# Editing a nanobody against a ParE-like toxin domain

The target is a ParE-like toxin domain protein of a type II bacterial toxin-antitoxin system, from the Patescibacteria group. The binder is a nanobody, a single antibody variable domain.

Target sequence: MSEPENASYQIVTIPVSRQALKKLPLRIRKHLISAMEILKTDPYQTEELQPPWSGFRSLHSKYQNTQYRIVYEVDKTNSRVIIRYAATRENFYRDLRHLHLKPLVKNETSG

Starting nanobody: DVQLVESGGGLVQPGGSLRLSCAASESFIRSNPMAWYRQGPGEQRELVAVISTEGVTLYADSVKGRFTISRDNAKNMVYLLMSNLRPEDTAVYYCNRSRNGPWGQGTQVTVSS

Here is the predicted structure of the unmutated complex.
């Protein structure tokens, strides 16, 4: 009776996304961190972003009538979800343009 | 080994309601998001709803507004309240913390006009 290998994904932040989360009020930050747990069950359940951000996905989460977006990519090889950024819906695409996101994960998403 | 016990399924008319229950060991449920999946005839298993340890939820678009996932951490239970059921909701429903298993037997929901 062998156990299945890596049944769930590990959630990982990077300096940019960690700083973005730290800029949010504590209650919102805790809510978004809790929302990220959802990605452990199935990180592909969300929609992929449109060009020029192909290969990135966003998780949508609402807190107290404000909509938030969490952008991430899936590192299937290492069973990791890499959180790239978080912002309000209104600021999301403006902020993404300024970040000049480049995929950290190669050769996976177009599969 | 982990035991997952889904229950509460049955035969219901369109527009009806059912509440599904998921029982598992504390070690399986504690500190983990929990989800309901379903598999219809000839289909792949798909995510229906997810709930984080702190109660943040996500729903598939096909069930949004009709289904409610909840959890009772003290009782190690996860629930799926299904309202306004449609024939396309017919499936075996499973709970789990991961899409990769292990899986319980599931509980059959049949919506028949």
């Amino acid at each position: 009776m062998s156990e299945p290998e890596n049944a769930s994904y590990q959630i990982v932040t990077i300096p940019v996304s960690r700083q973005a989360l730290k800029k949010l009020p504590l209650r919102i930050r805790k809510h978004l961190i809790s929302a990220m747990e959802i990605l452990k069950t199935d990180p592909y359940q969300t929609e992929e972003l449109q060009p020029p951000w192909s290969g990135f996905r966003s998780l949508h989460s609402k807190y107290q009538n404000t909509q938030y977006r969490i952008v991430y990519e899936v590192d299937k090889t290492n069973s990791r979800v890499i959180i790239r950024y978080a912002a309000t819906r209104e600021n999301f695409y403006r902020d993404l343009r300024h970040l000049h996101l480049k995929p950290l994960v190669k050769n996976e998403t177009s599969g | 080994d982990v035991q997952l016990v889904e229950s509460g399924g049955g035969l219901v008319q369109p527009g009806g309601s059912l509440r599904l229950s998921c029982a598992a060991s504390e070690s399986f449920i504690r500190s983990n998001p929990m989800a309901w999946y379903r598999q219809g005839p000839g289909e792949q298993r798909e995510l229906v709803a997810v709930i984080s340890t702190e109660g943040v939820t996500l729903y598939a678009d096909s069930v949004k507004g009709r289904f409610t996932i909840s959890r009772d951490n003290a009782k190690n239970m996860v629930y799926l309240l299904m309202s306004n059921l449609r024939p396309e909701d017919t499936a075996v429903y499973y709970c789990n913390r991961s899409r990769n298993g292990p899986w319980g037997q599931g509980t059959q929901v049949t919506v028949s006009s």

Residues are numbered sequentially along each chain, not by an antibody scheme. All structures and binding effects described here are computed, and none has been measured.

The site centres on a helical stretch of the target that includes His31, Ser34, Ala35, Glu37, Ile38, Lys40 and Thr41. Beside it lie loop residues Asp42 and Gln45, a strand from Leu59 to Ser61, and a segment near the N-terminus from Glu5 to Ser8.

The starting nanobody meets this surface with its three complementarity-determining regions (CDRs) and part of its framework. CDR1 lies against target Glu37, Lys40 and Thr41, CDR2 runs along the helix from His31 to Ile38, and CDR3 reaches Asp42. Framework Tyr37 hydrogen-bonds to the backbone of target Thr41, and framework Leu47 rests against target Gln45. Every edit below is made in the nanobody, on the best design so far, and is judged against that design.

## 1. Pro33Lys

Pro33Lys gives a much poorer predicted binder than the starting design. Pro33, in CDR1, nestles against target Glu37, Lys40 and Thr41, whereas the lysine variant cannot be placed on the target with confidence. A lysine might pair with Glu37, but it also brings positive charge near Lys40 and replaces a compact ring with a long, flexible chain.

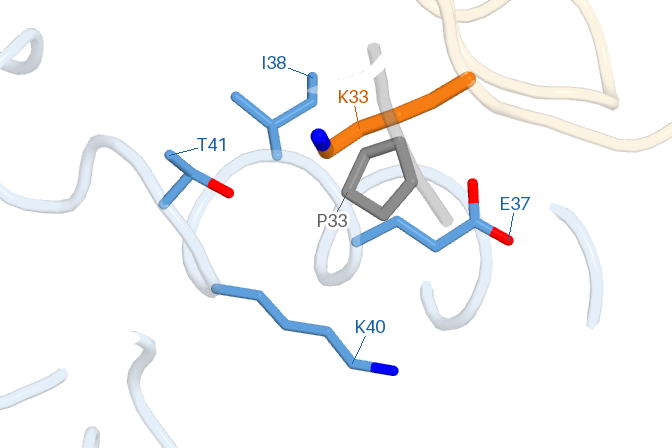
Pro33Lys beside target Glu37, Ile38, Lys40 and Thr41, with the old side chain in gray, the new one in orange and the target's residues in blue. Throughout, dashed lines are the polar contacts of just the one model drawn; only those that persist from model to model count as bonds in the text.

## 2. Pro33Asn

With Pro33Asn, the predicted effect is strongly negative. No dependable binding pose emerges to replace the one in which proline meets target Glu37, Lys40 and Thr41. Asparagine is small and neutral, so excess length or charge cannot be the whole explanation at this position.

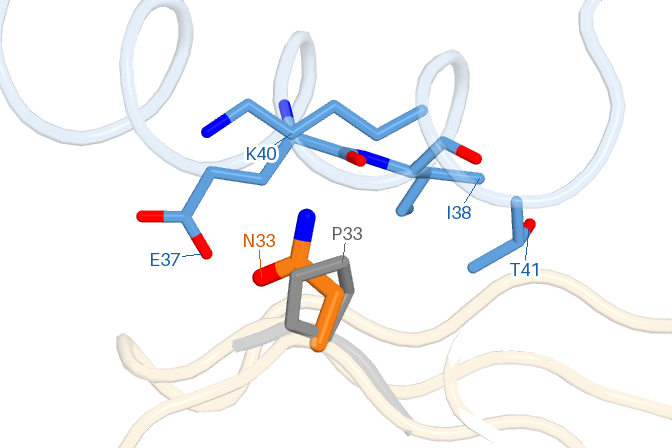
Pro33Asn, laid onto the earlier design's pose, with target Glu37, Ile38, Lys40 and Thr41.

## 3. Pro33Glu

Pro33Glu brings a large predicted loss, and the nanobody's position on the target becomes uncertain. Glutamate could in principle pair with target Lys40, but it would also sit near Glu37. Neither charge substitutes for proline, which suggests that the ring's fit matters more than the charges around it.

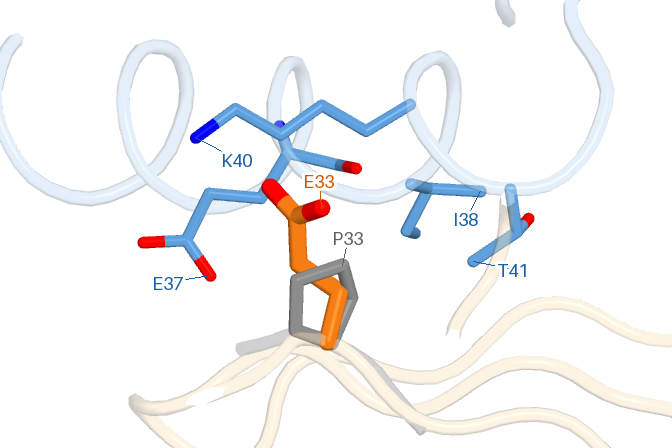
Pro33Glu, superimposed on the earlier design's pose, with target Glu37, Ile38, Lys40 and Thr41.

## 4. Pro33Tyr

The modelled interface deteriorates sharply with Pro33Tyr. Tyrosine offers a broad surface for packing, yet it yields no reliable arrangement against target Glu37, Lys40 and Thr41. All of these replacements remove both proline's compact nonpolar shape and its restraint on the backbone, and either could be what CDR1 needs. Pro33 stays.

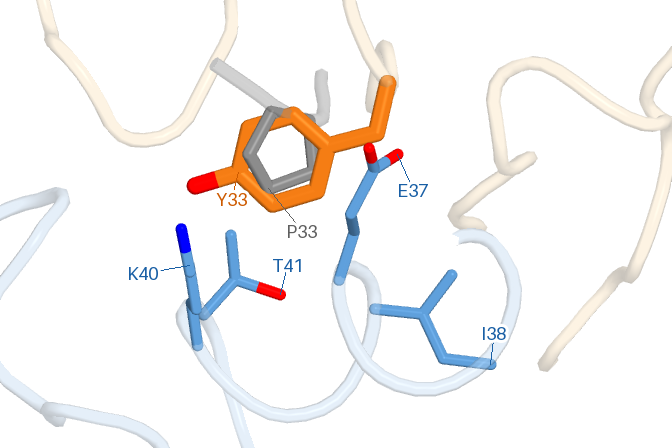
Pro33Tyr with target Glu37, Ile38, Lys40 and Thr41.

## 5. Val56Lys

Val56Lys makes the nanobody a far poorer predicted binder. Val56, in CDR2, sits against His31, Ser34 and Ala35 on the target helix, and with lysine there is no trustworthy pose. A short hydrocarbon side chain plausibly suits this shallow surface better than a long one whose charged tip needs water or a partner.

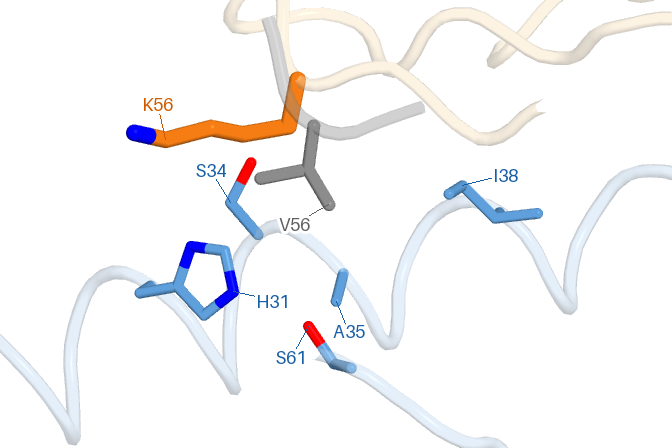
Val56Lys with target His31, Ser34, Ala35, Ile38 and Ser61.

## 6. Gly101Tyr

Gly101Tyr produces a predicted gain. Gly101, in CDR3, has no consistent contact with the target, and the tyrosine only grazes target Pro4. Aromatic rings can pack well against proline, but so faint a contact does not explain the result. Replacing glycine may also make the loop less flexible. The edit is carried forward into the best design so far.

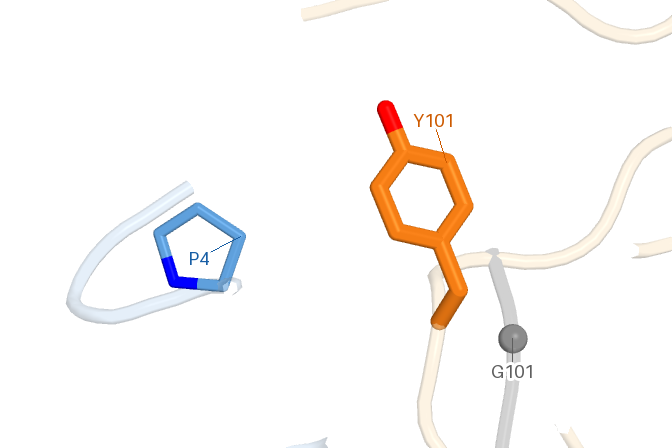
Gly101Tyr with target Pro4.

## 7. Val50Asp

On the design carrying Tyr101, Val50Asp has a strongly negative predicted effect. Val50, in CDR2, packs against target Ile38 and Thr41, while the aspartate variant has no well-defined placement. The likely cost is that of burying a carboxylate, which loses its surrounding water and gets little in return from an isoleucine.

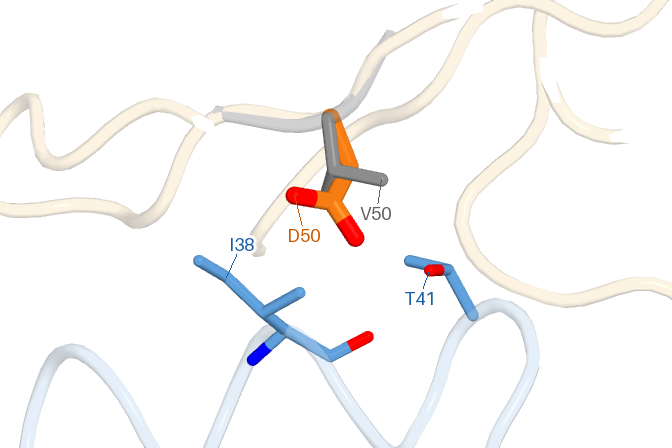
Val50Asp, overlaid on the earlier design's pose, with target Ile38 and Thr41.

## 8. Val56Thr

A large predicted loss follows from Val56Thr. In the best design so far, Val56 touches target His31, Ala35 and Ile38, and with threonine the docking becomes unreliable. Threonine has nearly the shape of valine, with a hydroxyl in place of one methyl group. Together with the lysine result, this suggests that the position needs nonpolar character as well as the right size.

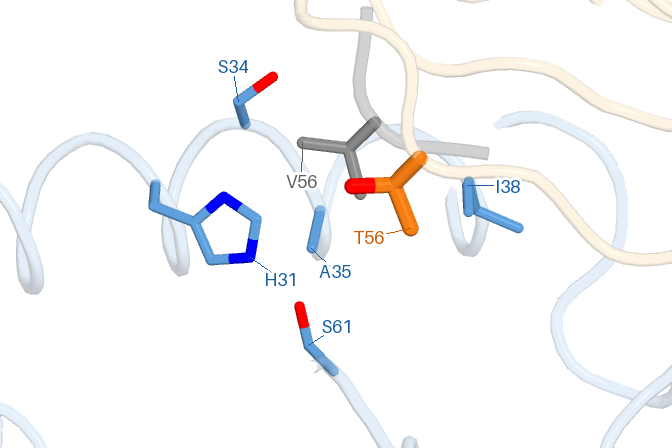
Val56Thr with target His31, Ser34, Ala35, Ile38 and Ser61.

## 9. Asn100Thr

The modelled interface improves with Asn100Thr. Asn100, in CDR3, packs against target Ala7 and hydrogen-bonds to its backbone. Threonine preserves that hydrogen bond and packs against target Asn6 instead. Its short, branched side chain may fit this N-terminal segment more neatly, although the shift in contacts does not establish the cause. Thr100 joins Tyr101 in the best design so far.

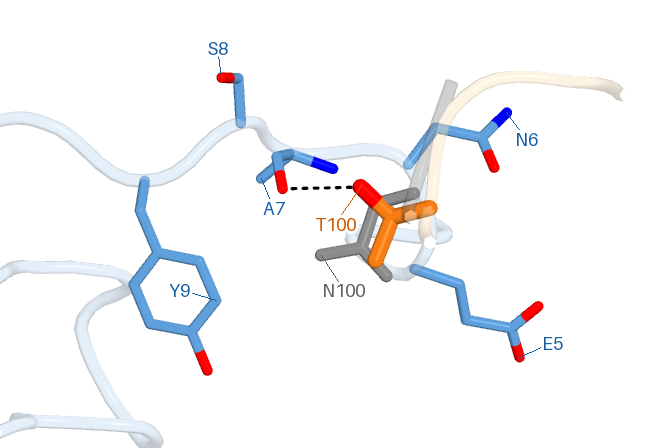
Asn100Thr with target Glu5, Asn6, Ala7, Ser8 and Tyr9.

## 10. Val56Tyr

Val56Tyr is a much poorer predicted binder. Where valine touches target His31, Ala35 and Ile38, tyrosine touches His31 and Ser34, giving up the nonpolar partners. The ring is probably too large to settle where valine does. Lysine, threonine and tyrosine all point to a spot that prefers a small hydrocarbon side chain.

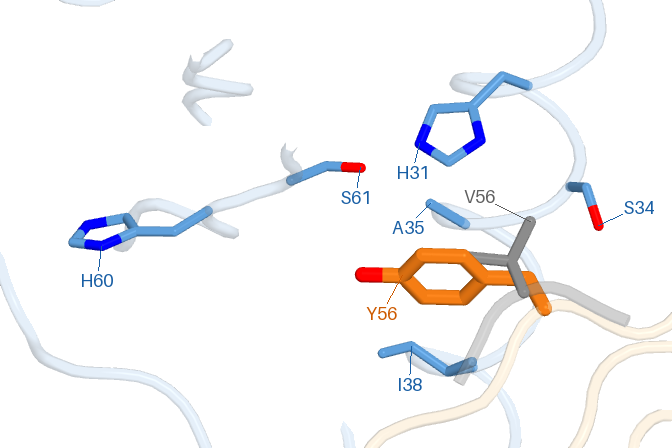
Val56Tyr with target His31, Ser34, Ala35, Ile38, His60 and Ser61.

## 11. Leu58Ile

For Leu58Ile the predicted effect is negative. Leu58, in CDR2, packs against target Ile38 in the best design so far. Isoleucine keeps that contact and adds target Leu59, so the contacts alone do not account for the loss. Branching closer to the backbone may make the fit less comfortable, and touching more residues need not mean packing better.

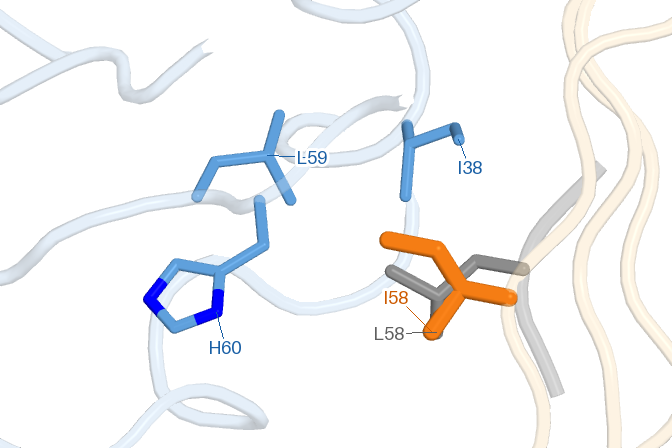
Leu58Ile with target Ile38, Leu59 and His60.

## 12. Leu58Gly

With Leu58Gly, the modelled interface deteriorates badly. Leucine covers target Ile38, but glycine has no side chain and makes no lasting contact with the target. The simplest reading is that a useful piece of hydrophobic packing disappears, perhaps with some loosening of the backbone as well.

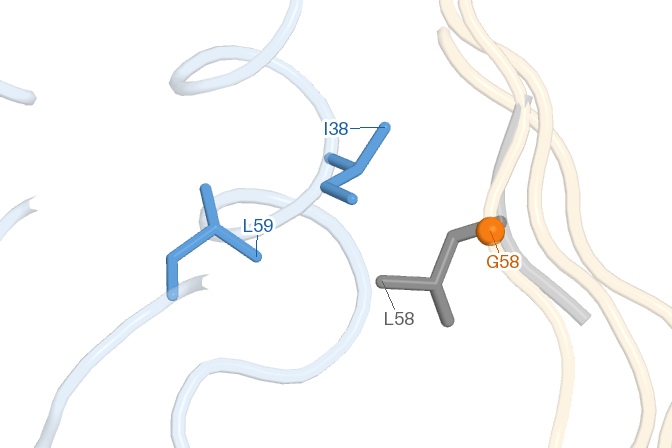
Leu58Gly with target Ile38 and Leu59.

## 13. Arg99Asn

Arg99Asn causes a large predicted loss. Arg99, in CDR3, packs against target Asp42 and forms a salt bridge with it. The shorter, neutral asparagine only brushes Thr41 and Asp42.

The change also spreads. Nanobody Pro33 and Ala35 lose their packing on target Thr41, and nanobody Tyr37 loses its hydrogen bond to that residue's backbone. Nanobody Arg97 gains contact with target Asn6 and a backbone hydrogen bond with Thr41, which does not make up the difference. The salt bridge may therefore help to seat the neighbouring residues.

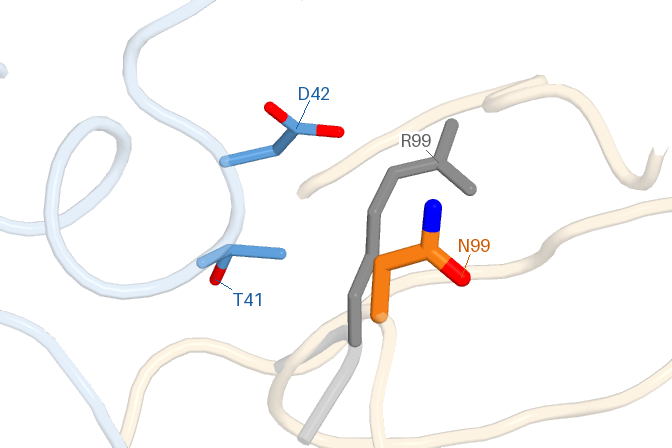
Arg99Asn with target Thr41 and Asp42.

## 14. Arg99Tyr

The predicted effect of Arg99Tyr is strongly negative. Tyrosine loses arginine's hold on target Asp42 and makes only glancing contact with Thr41. Nanobody Pro33, Ala35 and Tyr37 again lose their contacts with target Thr41, while nanobody Arg97 gains a backbone hydrogen bond to it. A large side chain with a polar tip apparently cannot stand in for the positive charge.

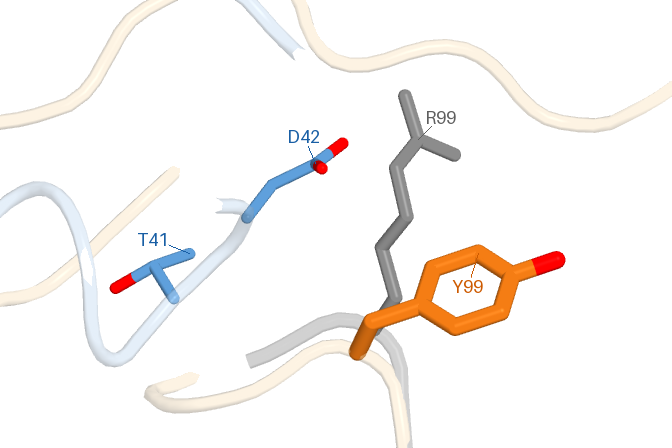
Arg99Tyr with target Thr41 and Asp42.

## 15. Leu58Trp

Leu58Trp yields a better predicted binder. Tryptophan retains the packing on target Ile38 and also reaches Gln45, which leucine touches in the starting design but not in the design carrying Thr100 and Tyr101. The broad indole ring plausibly spans the helix and the adjacent loop. Set beside glycine and isoleucine, it suggests that this position rewards hydrophobic bulk of a suitable shape. Trp58 is carried forward.

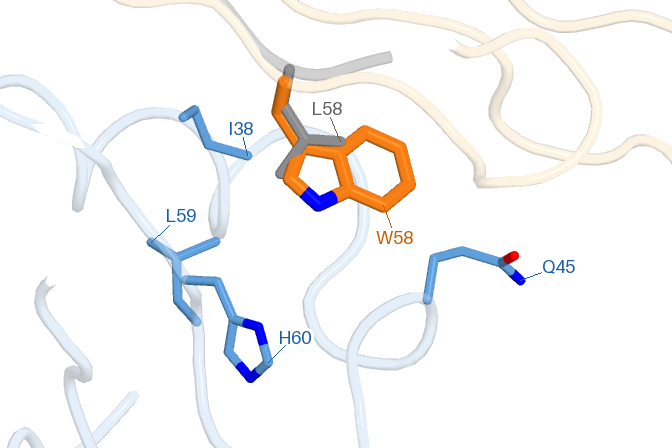
Leu58Trp with target Ile38, Gln45, Leu59 and His60.

## 16. Ser98Tyr

Ser98Tyr leads to a large predicted loss. Ser98, in CDR3, lies only lightly against target Lys40 and Thr41, yet the tyrosine variant has no convincing pose. The ring may crowd the end of the target helix or disturb the neighbouring nanobody Arg99. A residue with little contact does not necessarily have room to grow.

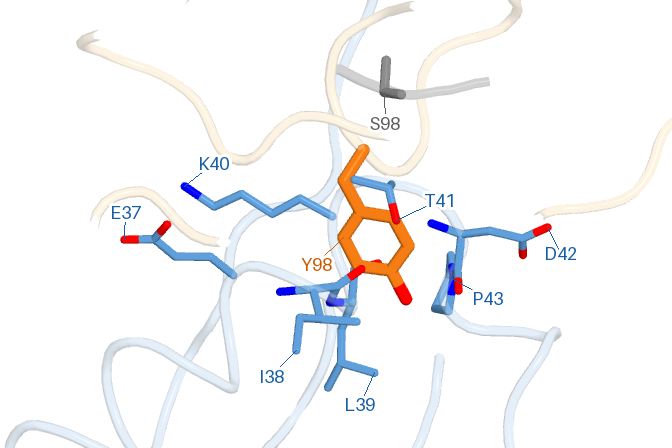
Ser98Tyr, laid onto the earlier design's pose, with the target stretch from Glu37 to Pro43.

## 17. Arg99Leu

With Arg99Leu, the nanobody is a far poorer predicted binder. Leucine still packs against target Asp42 but cannot form arginine's salt bridge. Asparagine, tyrosine and leucine differ widely in size and polarity, and all lack a positive charge. That makes the charge pair the most likely reason arginine is favored.

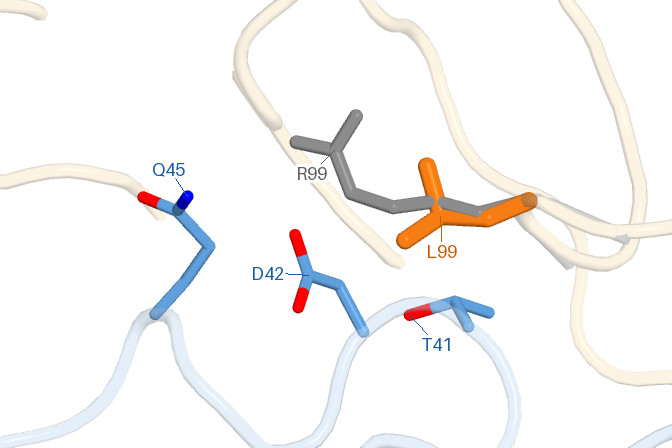
Arg99Leu with target Thr41, Asp42 and Gln45.

## 18. Ser52His

The modelled interface deteriorates greatly with Ser52His. Ser52, in CDR2, hydrogen-bonds to target Ser34 and packs against Glu37, while the histidine variant cannot be docked with any certainty. Histidine can form hydrogen bonds too, but its ring is probably too bulky for a position so close to the helix.

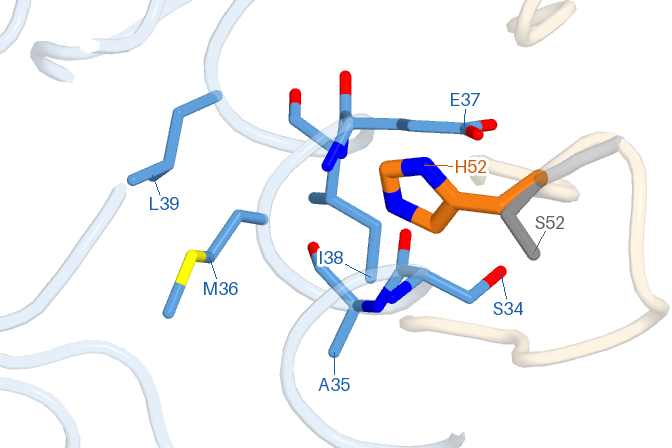
Ser52His, superimposed on the earlier design's pose, with the target stretch from Ser34 to Leu39.

## The final design

The best design overall is Leu58Trp/Asn100Thr/Gly101Tyr. It is a far better predicted binder than the starting nanobody, and its interface is modelled with confidence.

Final sequence: DVQLVESGGGLVQPGGSLRLSCAASESFIRSNPMAWYRQGPGEQRELVAVISTEGVTWYADSVKGRFTISRDNAKNMVYLLMSNLRPEDTAVYYCNRSRTYPWGQGTQVTVSS

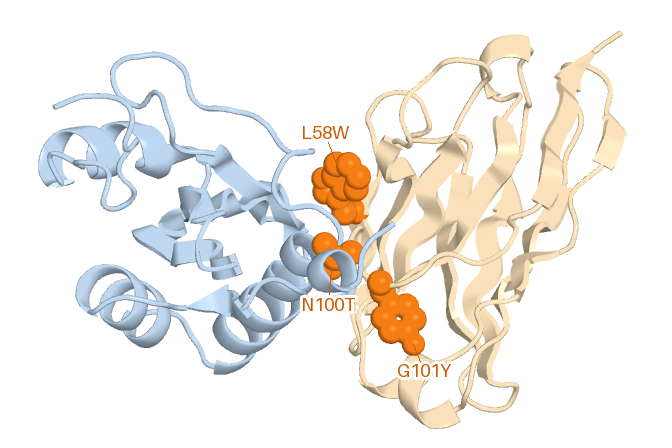
The whole final complex, with the target in pale blue, the nanobody in pale orange and the side chains that differ from the start as orange spheres.

## What this target wants from a binder

The predictions favor compact, nonpolar side chains along the target helix: nanobody Pro33 against target Glu37, Lys40 and Thr41, Val50 against Ile38 and Thr41, and Val56 against His31 and Ala35. Nanobody position 58 has room for more, and tryptophan is preferred there, bridging target Ile38 and Gln45.

Among the polar contacts, they favor nanobody Arg99 paired with target Asp42, and a small hydrogen-bonding Ser52 facing target Ser34. Nanobody Thr53 hydrogen-bonds to target Glu37, and nanobody Tyr37 to the backbone of target Thr41, though neither is tested by an edit. Near the target's N-terminus, the predictions prefer nanobody Thr100, which keeps a hydrogen bond to the backbone of Ala7, and Tyr101, whose benefit is not explained by its contacts.

They disfavor replacing nanobody Pro33, putting a negative charge at position 50, adding polarity or bulk at 56, and introducing rings at 52 or 98. They also argue against glycine or isoleucine at 58, and against giving up the positive charge at 99.